Side-chain swaps in a nanobody designed against UPF0235 protein ENI97_07725

Target, the bacterial UPF0235 protein ENI97_07725: MSANWYRWQDDTLTLWLRVQPKASRDEIIGPSDDGQRGMSLKIRITAPPVDGQANTQLIKFLAKSFGVAKSRVRIVAGDNGRHKQVRIHSPTRLPPTVPPAE

Starting nanobody, numbered sequentially along the chain: QVKLQESGGGLVQPGESLTLSCAVSVRDFSKQNLGWYRQAPGKQREMVASISSDGYGAYLDSVKGRFTVSRDNTKNTVKLQMNSLKPEDTAIYYCNAHPATLVRKKGYWGQGTQVTVSS

Here is the predicted structure of the unmutated complex.
Amino acid sequence: MSANWYRWQDDTLTLWLRVQPKASRDEIIGPSDDGQRGMSLKIRITAPPVDGQANTQLIKFLAKSFGVAKSRVRIVAGDNGRHKQVRIHSPTRLPPTVPPAE
Amino acid sequence: QVKLQESGGGLVQPGESLTLSCAVSVRDFSKQNLGWYRQAPGKQREMVASISSDGYGAYLDSVKGRFTVSRDNTKNTVKLQMNSLKPEDTAIYYCNAHPATLVRKKGYWGQGTQVTVSS
Repeated sequence: MSANWYRWQDDTLTLWLRVQPKASRDEIIGPSDDGQRGMSLKIRITAPPVDGQANTQLIKFLAKSFGVAKSRVRIVAGDNGRHKQVRIHSPTRLPPTVPPAE
Repeated sequence: QVKLQESGGGLVQPGESLTLSCAVSVRDFSKQNLGWYRQAPGKQREMVASISSDGYGAYLDSVKGRFTVSRDNTKNTVKLQMNSLKPEDTAIYYCNAHPATLVRKKGYWGQGTQVTVSS
């Protein structure tokens, strides 16, 4: 599915995210039509978008959500924007918005 | 062995409500992520709403505020309350379950229930 917010390649999960910083809590909101980018997964993050704080908190939140050490979560595109591509190696847990590999 | 059975579909007018229910026959229901997907003719199946084992719901942006997903761990059911229905909500709705912690296991799907919203 080329328009999905997730992609499995072996044990590596890639996510296409739309991140809202300065939220009241960290949470996964759900899929959203992101126009020509296709579908994104909307995520709220408590940290402000300064000095990499939002990216640091996003990595921490995703590591907890997918049951991995922070070193297994990497932002591979969109470091300075709200639209981010993230890779997670060997997740041990899935939120309800990310199905298992086919 | 594992069975997911949807019910509650039907034909309604715009603005009306429907409640879908899914009976989920699986060993560890409380440890499942549960979801509702829909597929209209000629379109790809899309996630509509999902609910974690802890009861946390997530929604497709276009249904947020109109649809509510809930689960009952004593009756092994997941429900989708659909309010303010629109013609674009017309689709076959499928129930889905997958373990939250067994990442490589495939999920399970119901056979679907038709929802038709016609003017």

All structures and binding changes were computational predictions, not laboratory measurements.

(1) With S50D, predicted binding to the target dropped sharply. Binder Ser50, in CDR2, had rested against target Pro96, and the mutant could not be placed reliably on the target. A charged carboxylate was probably costly to bury beside the nonpolar proline ring.

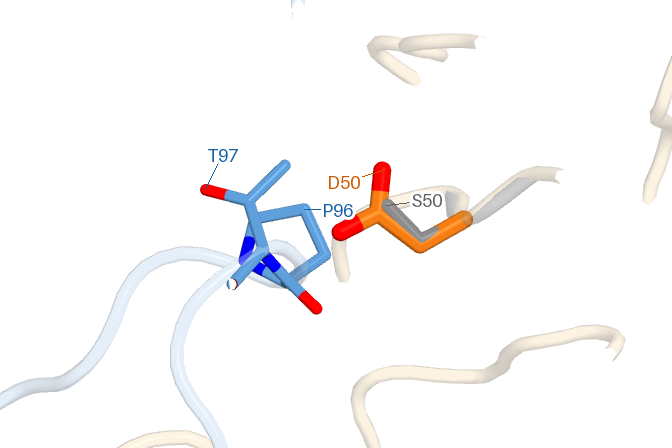
S50D overlaid on the earlier design's pose near target Pro96 and Thr97, with the old side chain gray, the new one orange and target residues blue. Dashes in these pictures mark polar contacts in a single prediction; some don't hold up in repeat predictions, and the text doesn't count them.

(2) The N33V mutant's modelled binding fell far short of the starting design's. In CDR1, binder Asn33 had hydrogen-bonded to the backbone of target Leu94 and contacted Pro96. Valine gave no dependable complex, plausibly because its side chain cannot form that bond.

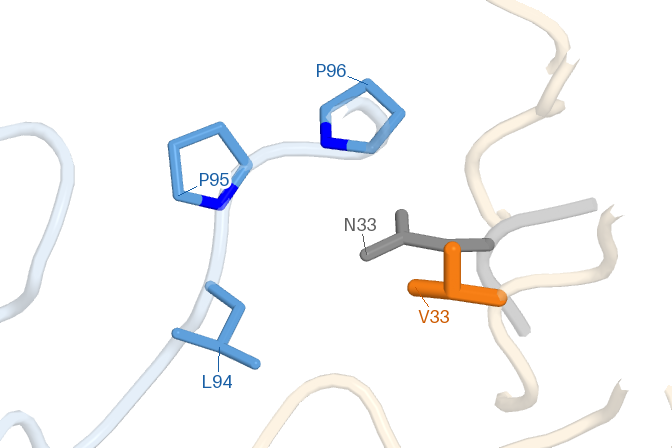
N33V beside target Leu94, Pro95 and Pro96.

(3) The binder with Y56F and K106R was predicted to underperform the starting design badly. In CDR2, Tyr56 had lain against target Glu27 and Ile28 and hydrogen-bonded to the Ile28 backbone, whereas phenylalanine held no consistent contact. CDR3 residue 106 only grazed the target's C-terminus, before and after. The loss could not be assigned to either swap alone.

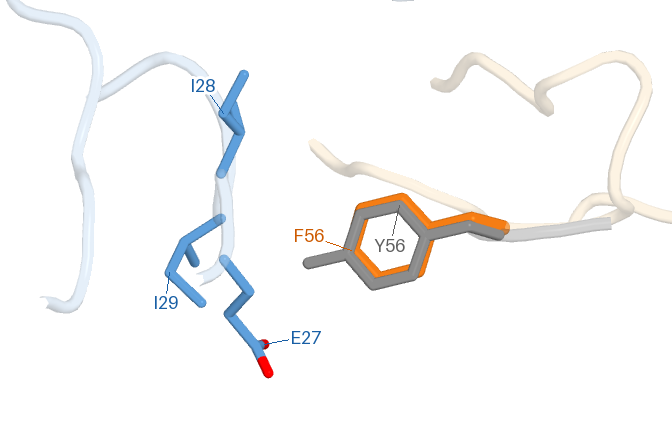
Y56F beside target Glu27, Ile28 and Ile29.

(4) Given P99Y, computed binding rose, making this the best design so far. Neither proline nor tyrosine at this CDR3 position made lasting contact with the target, but binder Lys106 now reached target Glu102. The benefit was presumably indirect, perhaps because removing proline's backbone constraint let the loop settle differently.

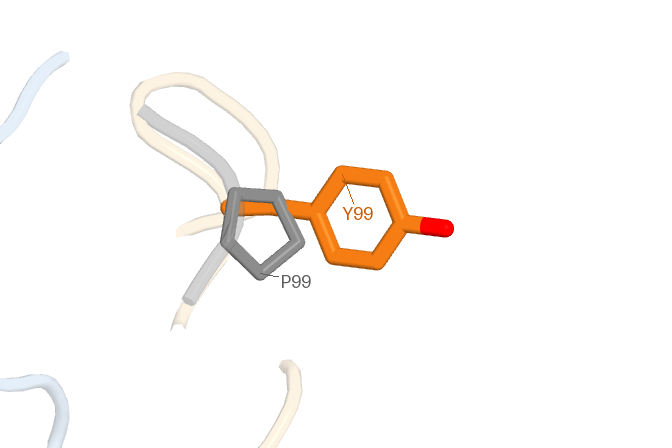
P99Y, with no target residue near enough to draw.

(5) The R104L mutant's predicted binding lagged far behind that of the best design so far. CDR3 Arg104 had formed a salt bridge with target Asp11, which uncharged leucine merely brushed. Binder Leu102 gained a backbone hydrogen bond with target Thr92, while binder Val103 and Lys106 released target Arg93 and Glu102, respectively. The lost charge, the rearranged loop contacts or both may have been responsible.

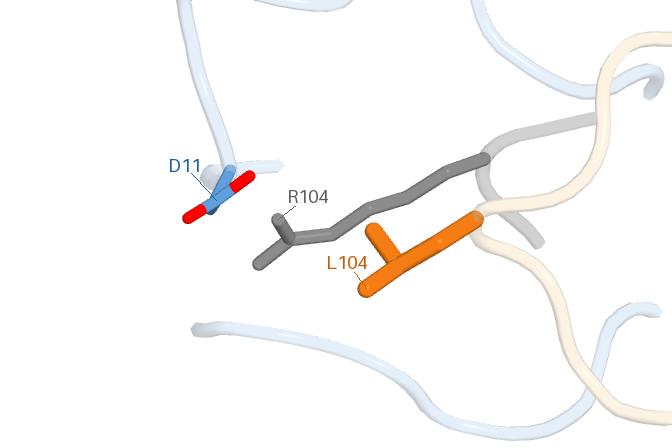
R104L beside target Asp11.

(6) The binder with S50N was expected to bind far more weakly than the best design so far. Where binder Ser50 had met target Pro96, asparagine yielded no trustworthy complex. Since neutral asparagine fared like aspartate, added bulk was a likelier shared cause than charge.

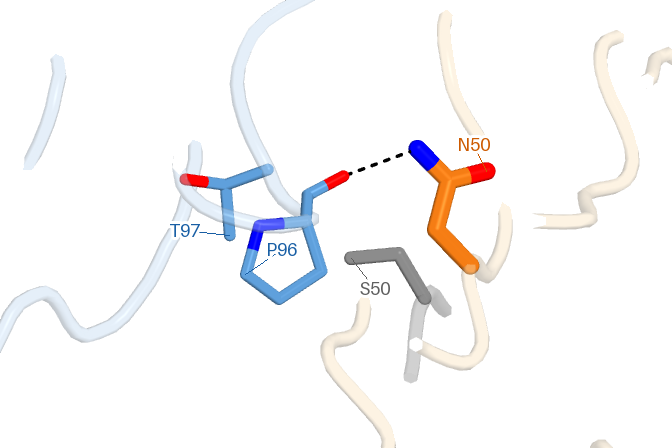
S50N beside target Pro96 and Thr97.

(7) With Y59L, modelled binding fell steeply. CDR2 Tyr59 had shared a backbone hydrogen bond with target Ile29, and leucine kept no stable contact. Binder Tyr56 also lost target Ile28, and framework Met47 lost target Trp5, although binder His98 gained contacts with target Leu94 and Pro95. As the bond to Ile29 involved only main-chain atoms, the aromatic ring may have served to position this stretch of CDR2.

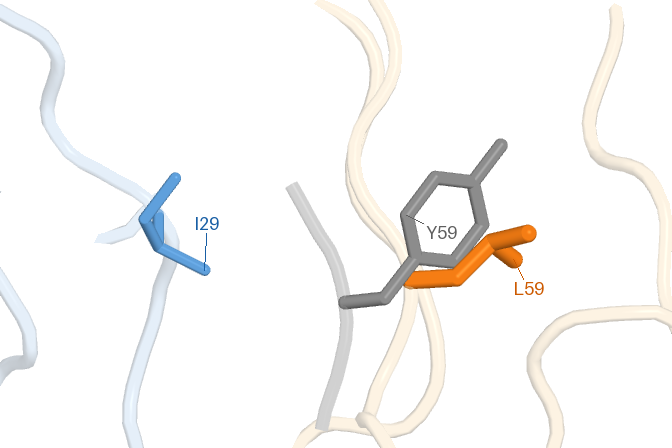
Y59L beside target Ile29.

(8) The S52K mutant's computed binding was far below that of the best design so far. CDR2 Ser52 had also sat against target Pro96, and lysine left the binder's placement uncertain. A long, charged side chain probably fitted poorly beside that ring.

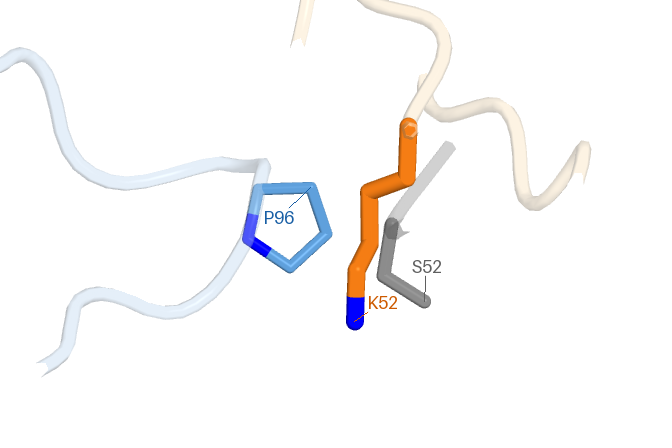
S52K beside target Pro96.

(9) The binder with H98F and V103P was predicted to outbind the best design so far, and both CDR3 swaps were kept. Binder His98 had contacted target Pro100, whereas phenylalanine also reached target Leu94, Pro96, Val98 and Pro99. Binder Pro103 retained valine's contacts with target Thr92 and Leu94, but not Pro91 or Arg93. Binder Ser50 gained a hydrogen bond to the target Pro96 backbone, while binder Tyr56 and Lys106 lost packing against target Ile28 and Glu102, respectively. A nonpolar ring plausibly suited this proline-rich tail, but neither swap was tested alone.

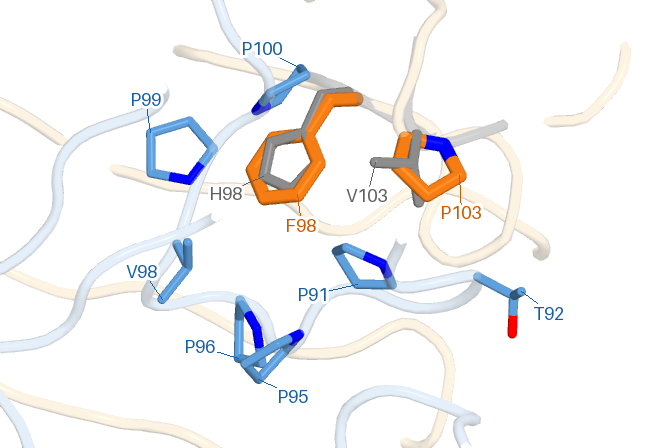
H98F and V103P beside target Pro91, Thr92, Pro95, Pro96 and Val98 to Pro100.

(10) The L102V mutant's predicted binding paralleled that of the best design so far, and leucine was retained. Both residues at this CDR3 position only skimmed target Thr92, so shortening the side chain apparently cost little.

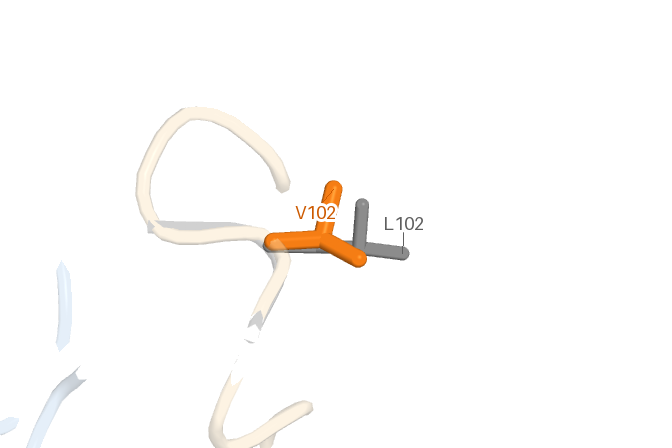
L102V, with no target residue near enough to draw.

(11) Given A58E, expected binding dropped greatly. CDR2 Ala58 had lightly touched target Ile28, Ile29, Gly30 and Thr97, and glutamate produced no convincing complex. The space between these two target segments probably could not accommodate a larger, charged group.

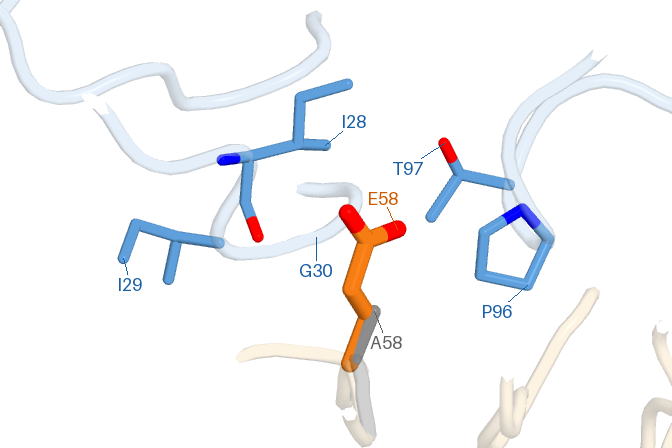
A58E overlaid on the earlier design's pose near target Ile28, Ile29, Gly30, Pro96 and Thr97.

(12) The I51P mutant's modelled binding trailed far behind that of the best design so far. CDR2 Ile51 had made only glancing contact with target Pro96, and proline made none consistently. However, the flanking binder residues Ser50 and Ser52 both lost their hold on Pro96, suggesting that proline distorted the backbone presenting them.

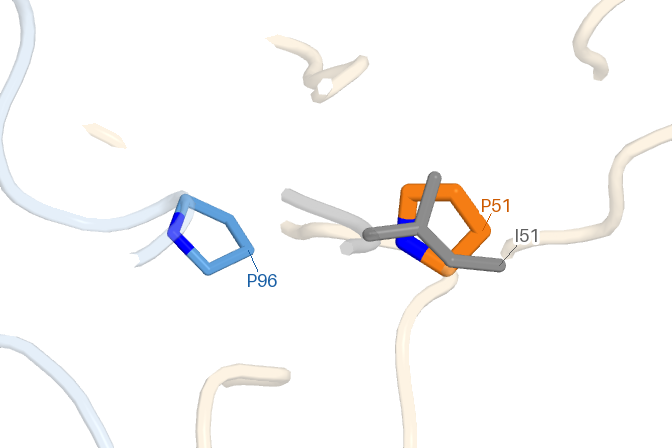
I51P beside target Pro96.

(13) The binder with I51V and F98I was predicted to underperform the best design so far by a wide margin. Binder Ile51 had been peripheral, whereas Phe98 had spanned the target tail from Leu94 to Pro100. The mutant had no well-defined placement. Losing the broad aromatic surface was a plausible cause, though I51V could not be excluded.

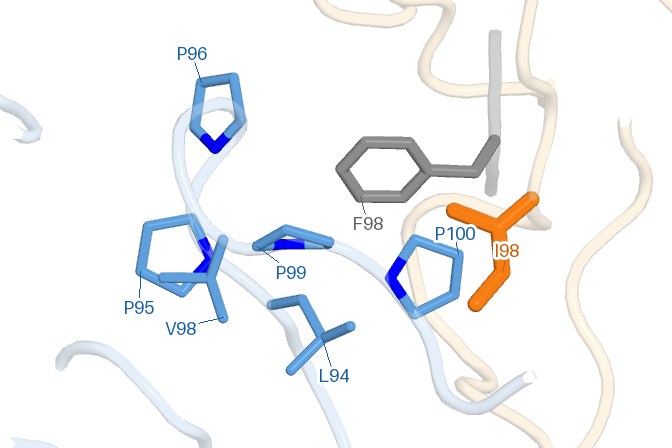
F98I beside target Leu94 to Pro96 and Val98 to Pro100.

(14) With G107Q, computed binding rose, and the swap was carried forward. CDR3 Gly107 had scarcely reached target Pro100, whereas glutamine lay against it and hydrogen-bonded to target Glu102. Binder Leu102 gained packing against target Pro91 and Thr92 and a backbone hydrogen bond with the latter. Meanwhile, binder Pro103 lost target Thr92 and Leu94, and binder Arg104 lost its salt bridge, which was evidently dispensable here. Glutamine's reach and polar amide probably suited the acidic end of the tail.

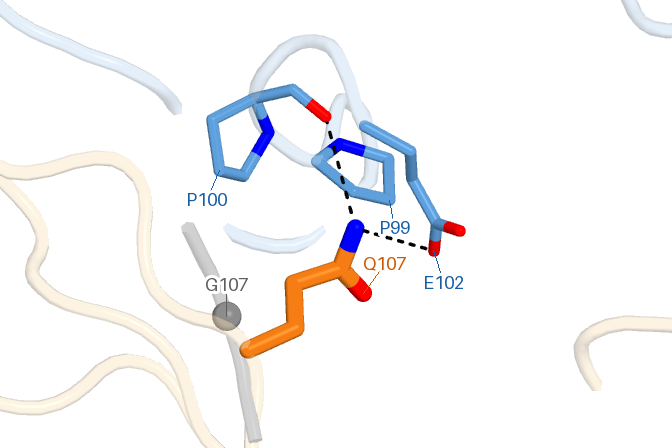
G107Q beside target Pro99, Pro100 and Glu102.

(15) The binder with Q107I roughly matched the best design so far in predicted binding, and glutamine stayed. Isoleucine gave up the hydrogen bond but contacted both target Pro100 and Glu102, suggesting that filling this space mattered more than polarity.

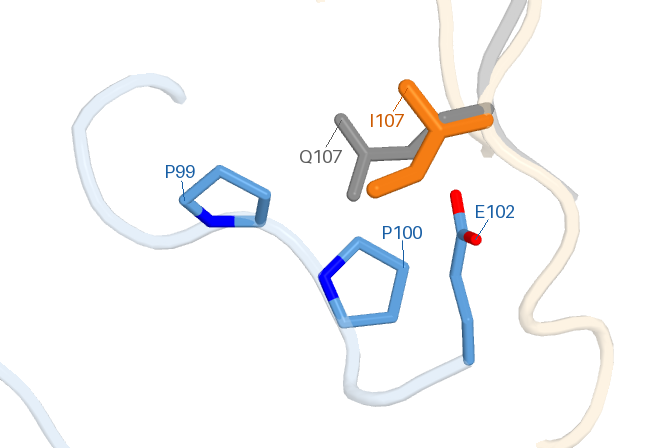
Q107I beside target Pro99, Pro100 and Glu102.

(16) Given Y56K, modelled binding stayed about level, and tyrosine was retained. Lysine abandoned binder Tyr56's contacts with target Glu27 and Ile28 and only brushed target Pro96. The contacts did not explain this tolerance, which cautioned against blaming Y56F alone for the third mutant's decline.

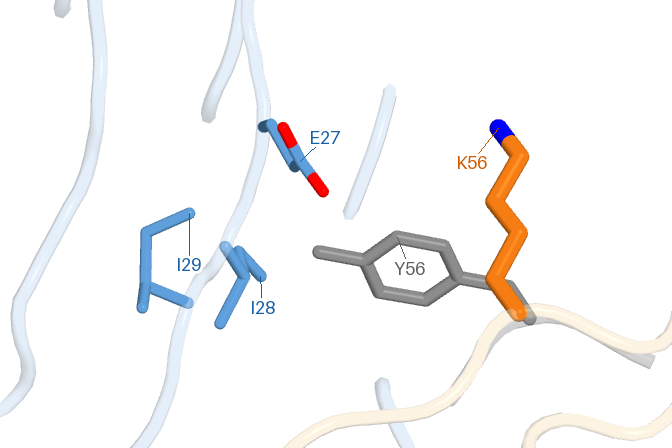
Y56K beside target Glu27, Ile28 and Ile29.

The best design overall carried H98F, P99Y, V103P and G107Q, and was predicted to bind far better than the starting nanobody.

Final sequence: QVKLQESGGGLVQPGESLTLSCAVSVRDFSKQNLGWYRQAPGKQREMVASISSDGYGAYLDSVKGRFTVSRDNTKNTVKLQMNSLKPEDTAIYYCNAFYATLPRKKQYWGQGTQVTVSS

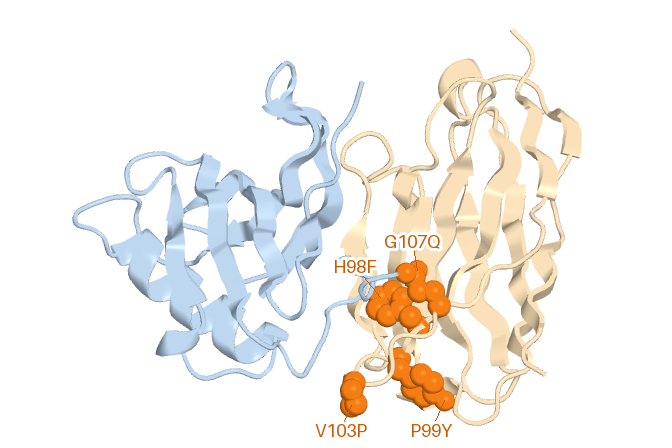
The final complex, with the target pale blue, the binder pale orange and side chains differing from the start as orange spheres.

Overall, the predictions favored a binder that gripped both the target's proline-rich tail and its Glu27 to Ser32 strand. Around target Pro96, they favored compact polar residues: binder Asn33, hydrogen-bonded to the tail's backbone, and Ser50 and Ser52. Along the tail, the preferred CDR3 offered aromatic Phe98, backbone hydrogen bonds from Ala100 and Leu102, and a side chain at 107, polar or not, that reached target Pro100. Tyrosine was preferred to proline at binder position 99. The target strand was held by binder Tyr59, with small Ala58 alongside, and by framework Met47, Leu60, Lys64 and Asp61, the last forming a salt bridge with target Lys42; these framework residues were never varied. The predictions disfavored larger or charged residues at binder positions 50, 52 and 58, proline at 51, valine at 33, and leucine at 59 or 104.